Client: The target is a DUF6894 domain-containing protein from Methylobacterium: MPRFFFDIHDGQFLPDTDGTECADLDAARREAMISLPEIARWIIPRDGDNQAFTVLVRDEGGTVVYTATLTFAGLRLDGAAVAEPSPAG

My starting minibinder is: SKLKRLEIKKLIREMVMLVRRKPSESANYLEEFFEKIKDKASEEDLAFLFEFMAEQAERYLDKEKASELLAKVEKVLAQ

Predicted complex (target, then binder):
Amino acid sequence: MPRFFFDIHDGQFLPDTDGTECADLDAARREAMISLPEIARWIIPRDGDNQAFTVLVRDEGGTVVYTATLTFAGLRLDGAAVAEPSPAG
Amino acid sequence: SKLKRLEIKKLIREMVMLVRRKPSESANYLEEFFEKIKDKASEEDLAFLFEFMAEQAERYLDKEKASELLAKVEKVLAQ
């Protein structure tokens, strides 16, 4: 079975040196889609309101074949207004 | 002393991949992971990692493998 490598970027680089055997790219993609939220579930409550988690899926040749990003942005609303971005002119 | 945040994130990633991709081997590998970190991680981090592992096991392993994994890791953490 092909081996795929799942590198994580969240402000720090977490390289995957072992990899995982997946039947094909679709299996590797589904692995990333399942695993990324599970990793984020643990980290978001510990690291605060603004998190971004990116996975880069590489094949054995070192080519990035899939990427996904999960973002979390929380805001306390205790009288502070949230500024809306202006339309680009 | 505490594990660094990077090391904890690597362990989380490894748990997610291992439980789903190597269910037959997960009990032994995760027993070893917890053995390595139990004296380096805070009690809070260990409890959180165990809960995460238990959730992965319940979600992705059959009942027998999940029970084996949990029993082995509980034994390591109880000392």

How does it sit?

Consultant: Every structure and binding outcome here is predicted from a modelled interface, with nothing measured. The binder uses helices 1 and 3. On helix 1, I12, R13 and V16 cover target S35, E38 and I39, flanked by R5, K9 and R20, which pair with target acids. On helix 3, F48 rests against target W42 and R46, while D45, E55 and R59 form salt bridges with target R46, R41 and E38, respectively.

Client: Binder R21 touches target T20 and E31 and hydrogen-bonds to the backbone of target E21. Is R21S an improvement or a regression?

Consultant: Neither; predicted binding is on par, so the start remains our reference, the best design so far. Serine only grazes target T20, suggesting that arginine's contacts are dispensable.

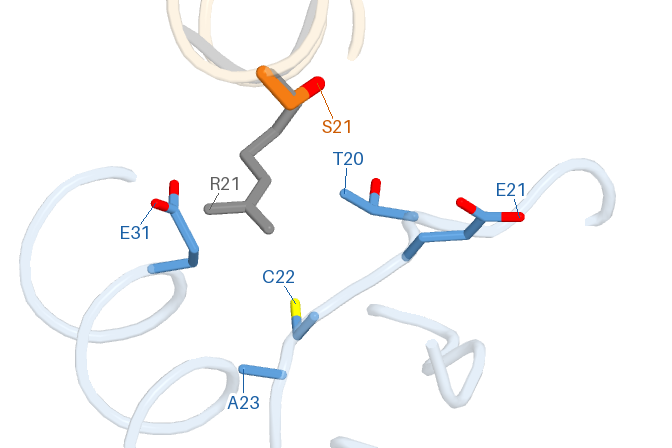
R21S is shown near target T20, E21 and E31, with the old side chain gray, the new one orange and target residues blue. Each close-up shows one of several predicted models, with close polar atoms joined by dashes; the text goes by what most predictions agree on, which may be fewer bonds.

Client: Binder M17 lies against target F6 and E31, and binder F48 against target W42 and R46. How does M17K with F48Y stack up?

Consultant: Roughly level in the predictions, so neither is kept. Lysine forms a salt bridge with target D16, perhaps offsetting lost packing, and tyrosine preserves the aromatic contacts.

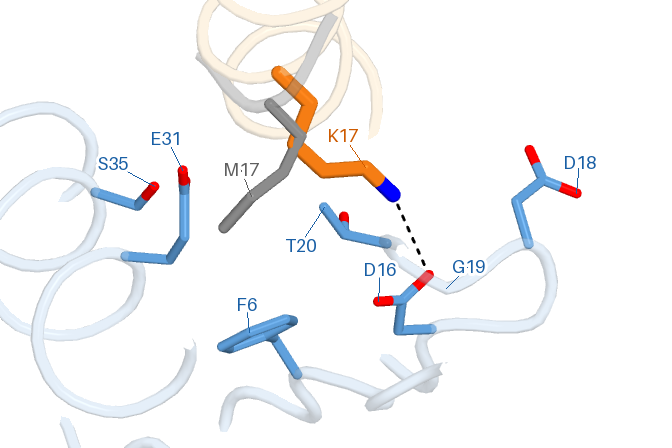
M17K is shown with target F6, D16 and E31.

Client: Binder R13 touches target D16 and I39 and bonds to the target backbone at L14 and P15. Binder E51 has no steady partner, and E55 pairs with target R41. Would I regret ordering R13D, E51K and E55P together?

Consultant: Probably; predicted binding gets worse, and the mutant has no reliable placement. Aspartate may repel target D16, and proline may disrupt helix 3, but their effects can't be separated.

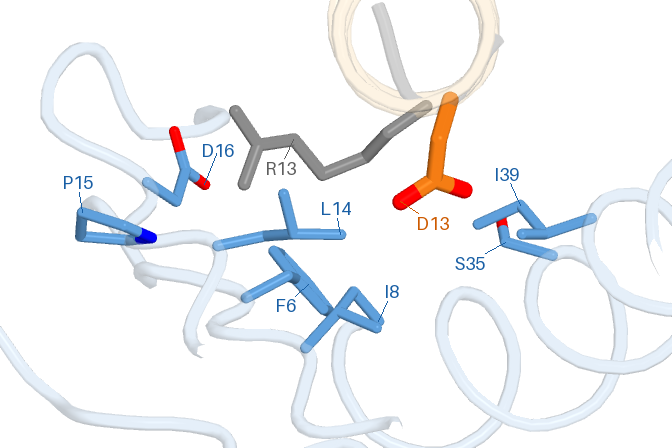
R13D is laid onto the earlier pose beside target L14, P15, D16 and I39.

Client: Binder F52 grazes target E38 and R41, and binder R59 pairs with that E38. Does F52K with R59Y weaken the interaction?

Consultant: Yes, it is predicted to, and no dependable pose emerges. Losing a salt bridge could matter, as could putting a charge where an aromatic ring sits.

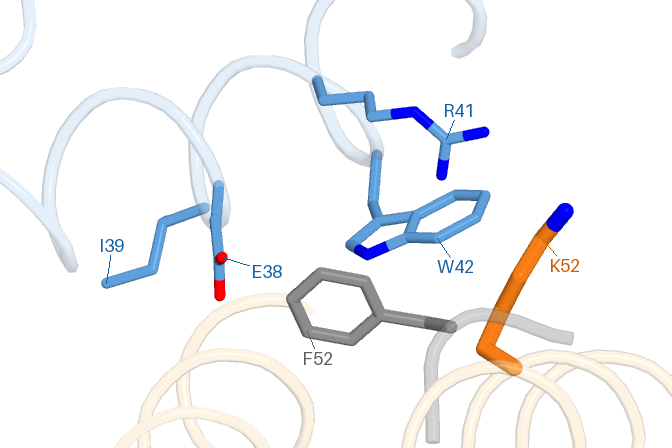
F52K is shown with target E38, R41 and W42.

Client: Binder L6 touches target L14, binder M17 meets target F6 and E31, and binder E44 has no steady contact. Evaluate L6E, M17K and E44D together: better, worse or equivalent?

Consultant: Equivalent, as modelled. Glutamate lies against target Q12, and lysine again pairs with target D16. These positions seem to accept alternative partners in this pose.

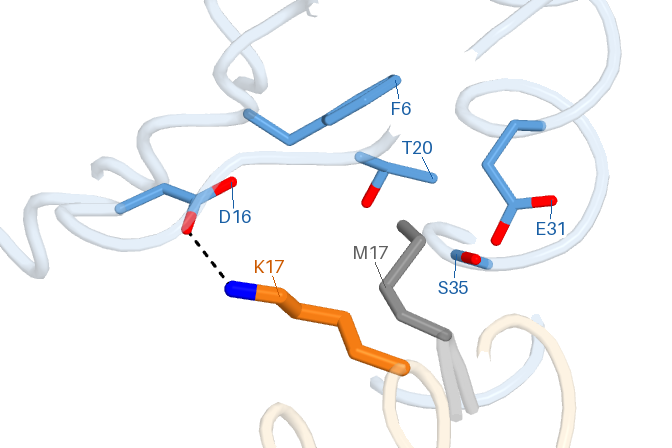
M17K is shown among target F6, D16, E31 and S35.

Client: Binder R5 and K9 pair with target D47, and K9 also reaches target D10, L14 and I43. With R5E, K9R and M17G, which removes the side chain facing target F6, should we expect improvement?

Consultant: No, expect no meaningful change. Binder R9 keeps both salt bridges, while G17 scarcely reaches target E31. Binder E5 sits near the like charge of target D47 but pairs with target R46, which may compensate.

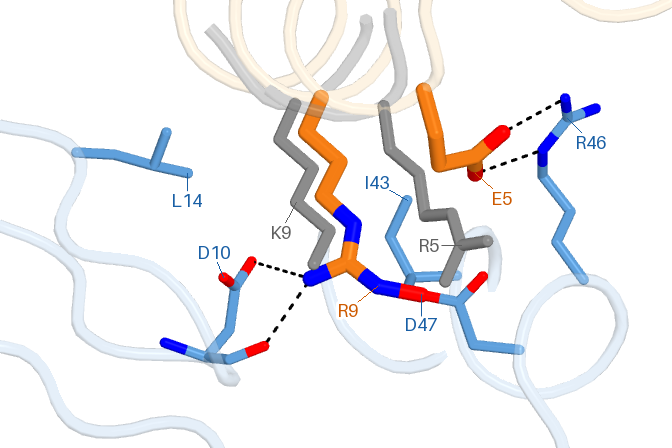
K9R and R5E are shown with target D10, R46 and D47.

Client: Binder I12 rests on target I39, and binder D45 pairs with target R46. Is I12Y with D45Y an improvement or a regression?

Consultant: A predicted regression, with the binder's position left uncertain. Tyrosine may be too bulky at position 12, though the lost acid at 45 could also contribute.

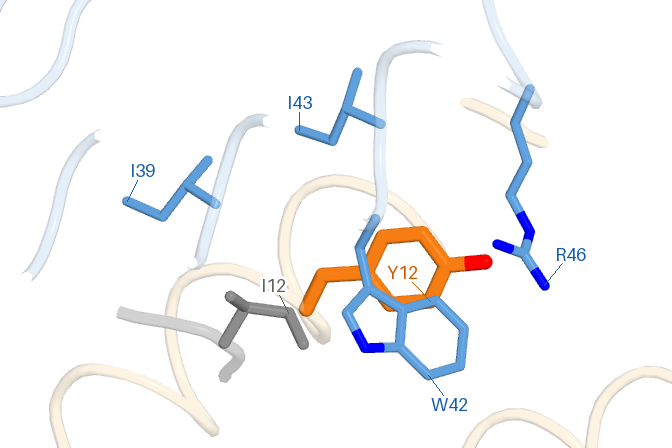
I12Y is shown with target I39, W42, I43 and R46.

Client: Binder I8 has no steady contact, V16 meets target S35 and E38, and binder F52 brushes target E38 and R41. How does a mutant with I8Y, V16D and F52K stack up?

Consultant: Behind the reference in predicted binding, with no trustworthy pose. Aspartate beside target E38 is a plausible cause, but F52K also appears in an earlier losing mutant.

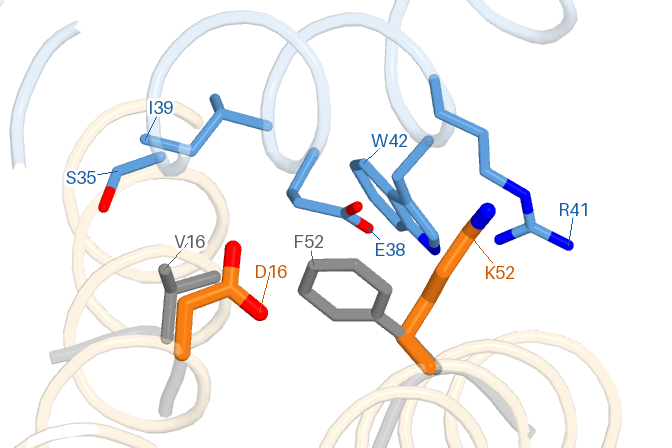
V16D and F52K are laid onto the earlier pose near target S35, E38, R41 and W42.

Client: Binder R20, E55 and R59 pair with target E31, R41 and E38, respectively. Would I regret ordering R20N, E55Q and R59N together?

Consultant: Probably; computed binding declines, and the complex is poorly defined. Neutral amides cannot form salt bridges, so these pairings may matter collectively.

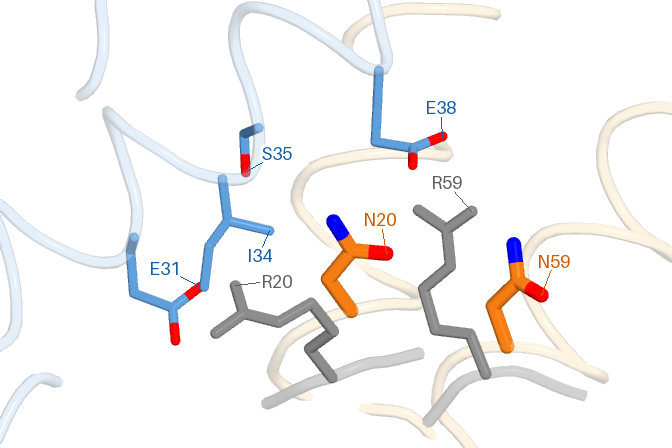
R20N and R59N are shown with target E31, I34 and E38.

Client: Binder V16 sits against target S35 and E38. Does V16L weaken the interaction?

Consultant: No, the predicted interaction tightens, and this mutant becomes the reference. Leucine keeps both neighbours, while binder I12 and F48 gain contact with target I43. Better packing may outweigh the loss of binder R13's backbone bonds and K9's bridge to target D47.

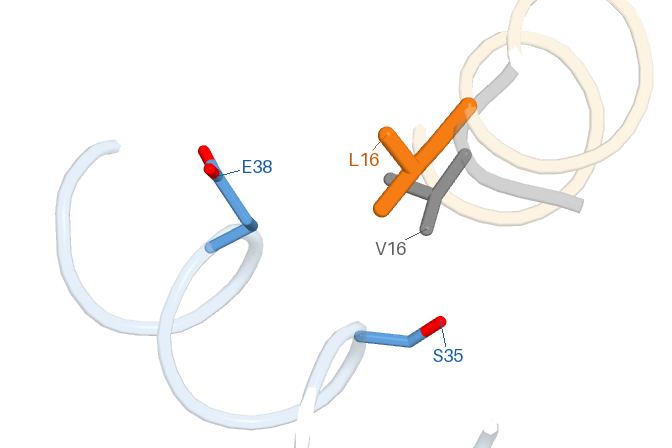
V16L is shown with target S35 and E38.

Client: Binder R21 now contacts target T20, E21 and E31. Binder E55 pairs with target R41, touches target W42 and lies near target E38. Evaluate R21S with E55H.

Consultant: A better binder by prediction, and both edits carry forward. The pose shifts: serine hydrogen-bonds to target T20 and the backbone of target G19, while histidine stays against target W42. Relieving repulsion from target E38 may help. R21S alone is neutral in the starting design, but that doesn't isolate either edit here.

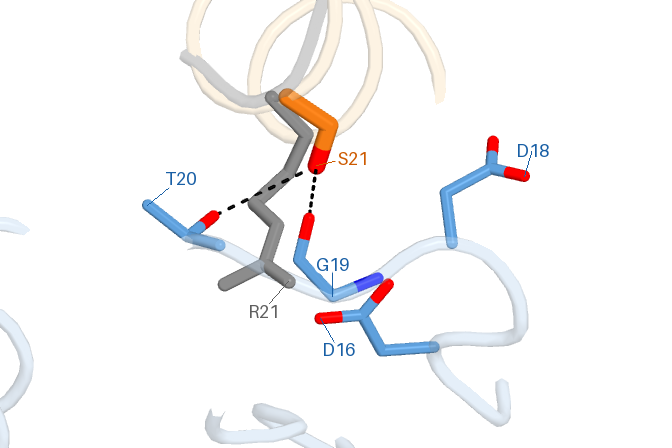
R21S is shown near target G19 and T20, with the old binder laid onto the new pose.

Client: Binder L6 now touches target Q12, and binder S21 makes those hydrogen bonds. Should we expect improvement from L6E with S21Q?

Consultant: No, expect a decline. The pose shifts again, glutamine touches target T20 without serine's bonds, and glutamate approaches the negative charge of target D10. Either could be responsible.

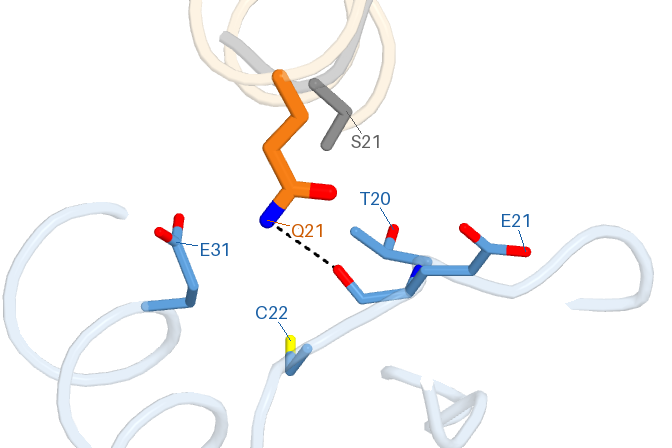
S21Q is shown near target T20, E21 and E31, with the old binder laid onto the new pose.

Client: Binder L16 lies against target S35 and I39. Is going back with L16V an improvement or a regression?

Consultant: A regression, as modelled. Valine keeps target I39 but loses target S35, consistent with its shorter reach.

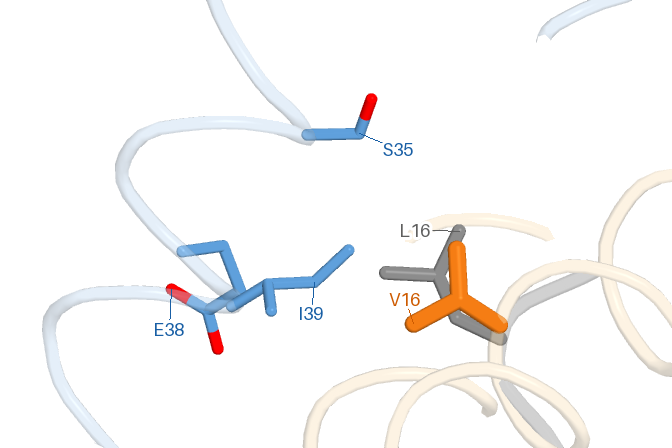
L16V is shown with target S35, E38 and I39.

Client: Binder R5 pairs with target D47, binder K10 skims target L14, and binder R13 contacts target I8, D10, Q12, L14 and I39. How do R5K, K10L and R13L together stack up?

Consultant: Ahead in predicted binding, making this the reference. Binder K5 bonds to the backbone of target R46, binder L10 meets target Q12, and binder L13 nestles among target L14, I39 and I43. Binder H55 also gains a hydrogen bond to target E38. Nonpolar packing may replace arginine's polar network, though no single edit can take the credit.

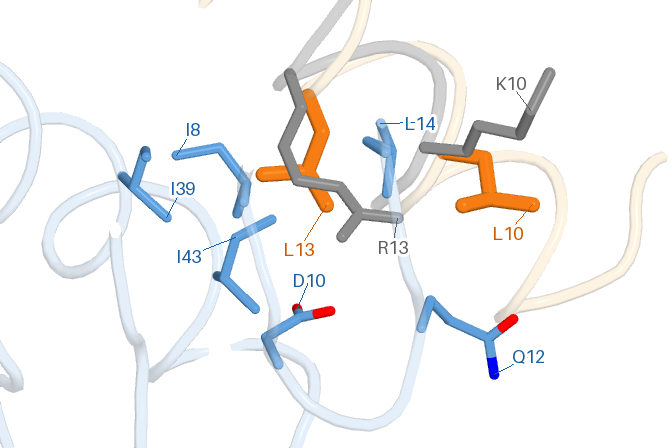
R13L and K10L are shown with target Q12, L14, I39 and I43.

Client: Binder M17 now lies along target L14, P15 and D16. Binder F48 and H55 both touch target W42, with H55 bonded to target E38. Would I regret ordering M17Y, F48Y and H55D together?

Consultant: Probably; predicted binding gets far worse. Binder Y17 meets target F6, and binder Y48 keeps its packing, but D55 trades the hydrogen bond for a like charge beside target E38. That repulsion is a likely contributor, although bulk at position 17 may also hurt.

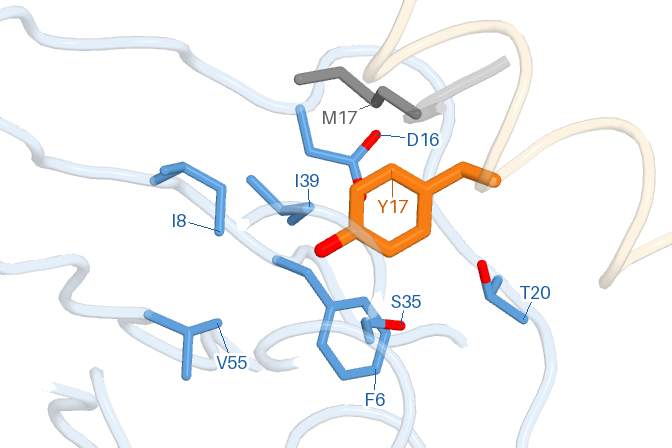
M17Y is shown with target F6, I8, D16 and I39.

Client: Binder L13 sits among target L14, I39 and I43, and binder F52 against target W42. Does L13D with F52I weaken the interaction?

Consultant: Yes, by a large predicted margin, and no convincing pose remains. Burying a short acid among nonpolar residues is probably costly, and losing the ring at 52 may add to that.

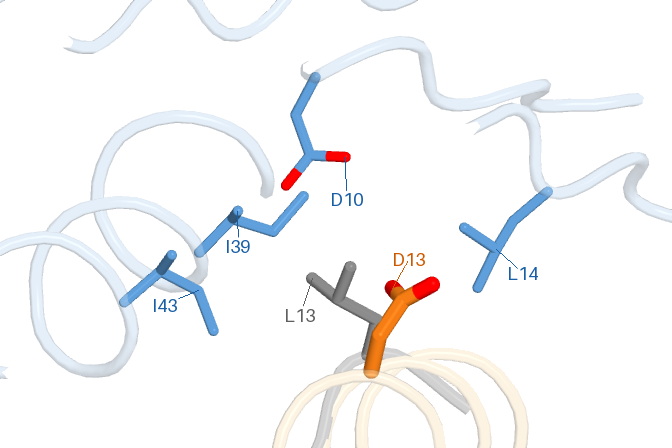
L13D is laid onto the earlier pose beside target D10, L14, I39 and I43.

Client: Binder I12 touches target I43. Evaluate I12W: better, worse or equivalent?

Consultant: Far worse by prediction, with no reliable arrangement to inspect. This single edit suggests too little room for a large ring, which also fits the mutant carrying I12Y.

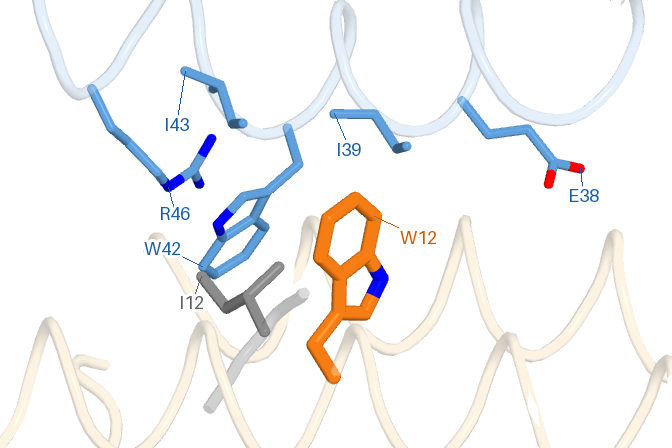
I12W is shown with target I39, W42 and I43.

Client: Binder L16 now meets target E38 and I39. Should we expect L16V to improve this reference?

Consultant: No, expect a decline. Valine touches the same residues, so the contacts don't explain the difference.

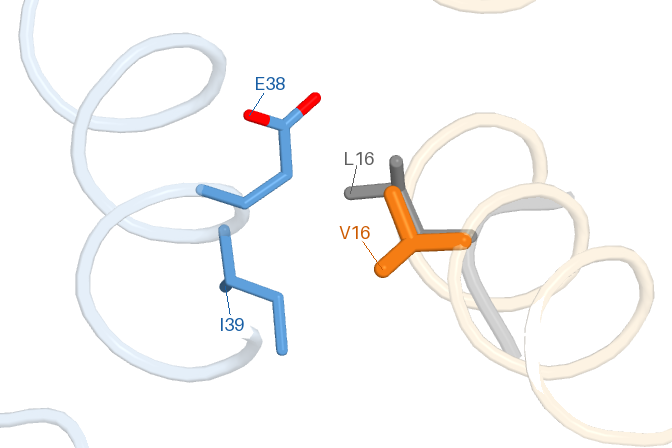
L16V is shown beside target E38 and I39.

Client: Binder K5 bonds to the backbone of target R46, binder L13 touches target L14, I39 and I43, and binder L16 meets target E38 and I39. Are K5R, L13R and L16V together an improvement or a regression?

Consultant: A predicted improvement, and all three carry forward. Binder R5 pairs with target D47. Binder R13 pairs with target D16, touches target I39 and bonds to the backbone of target F6, while valine keeps leucine's neighbours. Since L16V alone is unfavorable, the arginines probably outweigh its cost or change what fits there.

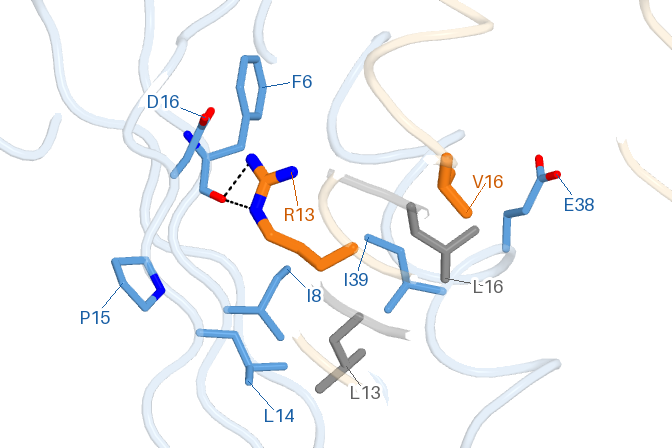
L13R and L16V are shown with target F6, D16, E38 and I39.

Client: Which design is best overall?

Consultant: That last mutant, with predicted binding far better than the start's and a confidently modelled interface. Its net edits are K10L, R21S and E55H.

Its sequence is: SKLKRLEIKLLIREMVMLVRSKPSESANYLEEFFEKIKDKASEEDLAFLFEFMAHQAERYLDKEKASELLAKVEKVLAQ

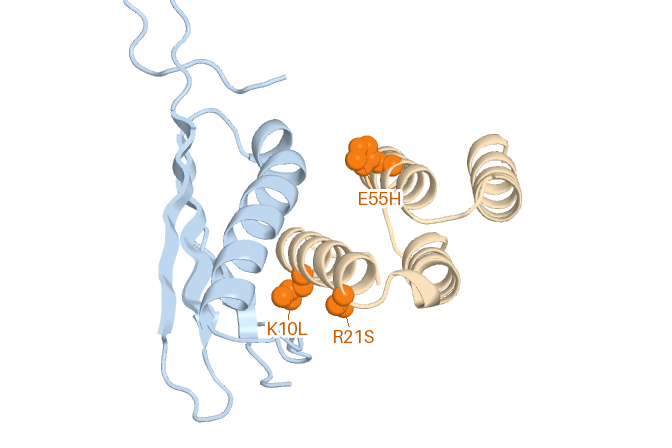
The final complex is shown with the target pale blue, the binder pale orange and side chains that differ from the start as orange spheres.

Client: What does this target want from a binder?

Consultant: The predictions favor nonpolar packing against target L14, I39, W42 and I43, ringed by complementary charges. On binder helix 1, that means leucine at 10, isoleucine at 12 and an aliphatic residue at 16, where leucine wins each single-edit comparison although the best design has valine. Position 13 accommodates leucine or an arginine that reaches polar partners. On helix 3, the best design sets F48, F52 and H55 against target W42.

Around that core, binder R5, K9, R20 and R59 meet target acids, and binder D45 meets target R46. Binder positions 5 and 17 appear more tolerant, and serine suffices at 21. The predictions argue against large rings at binder position 12 and, less certainly because the edits come in groups, against aspartate at 13, 16 or 55, proline in helix 3, losing the ring at 52, or removing several salt bridges at once.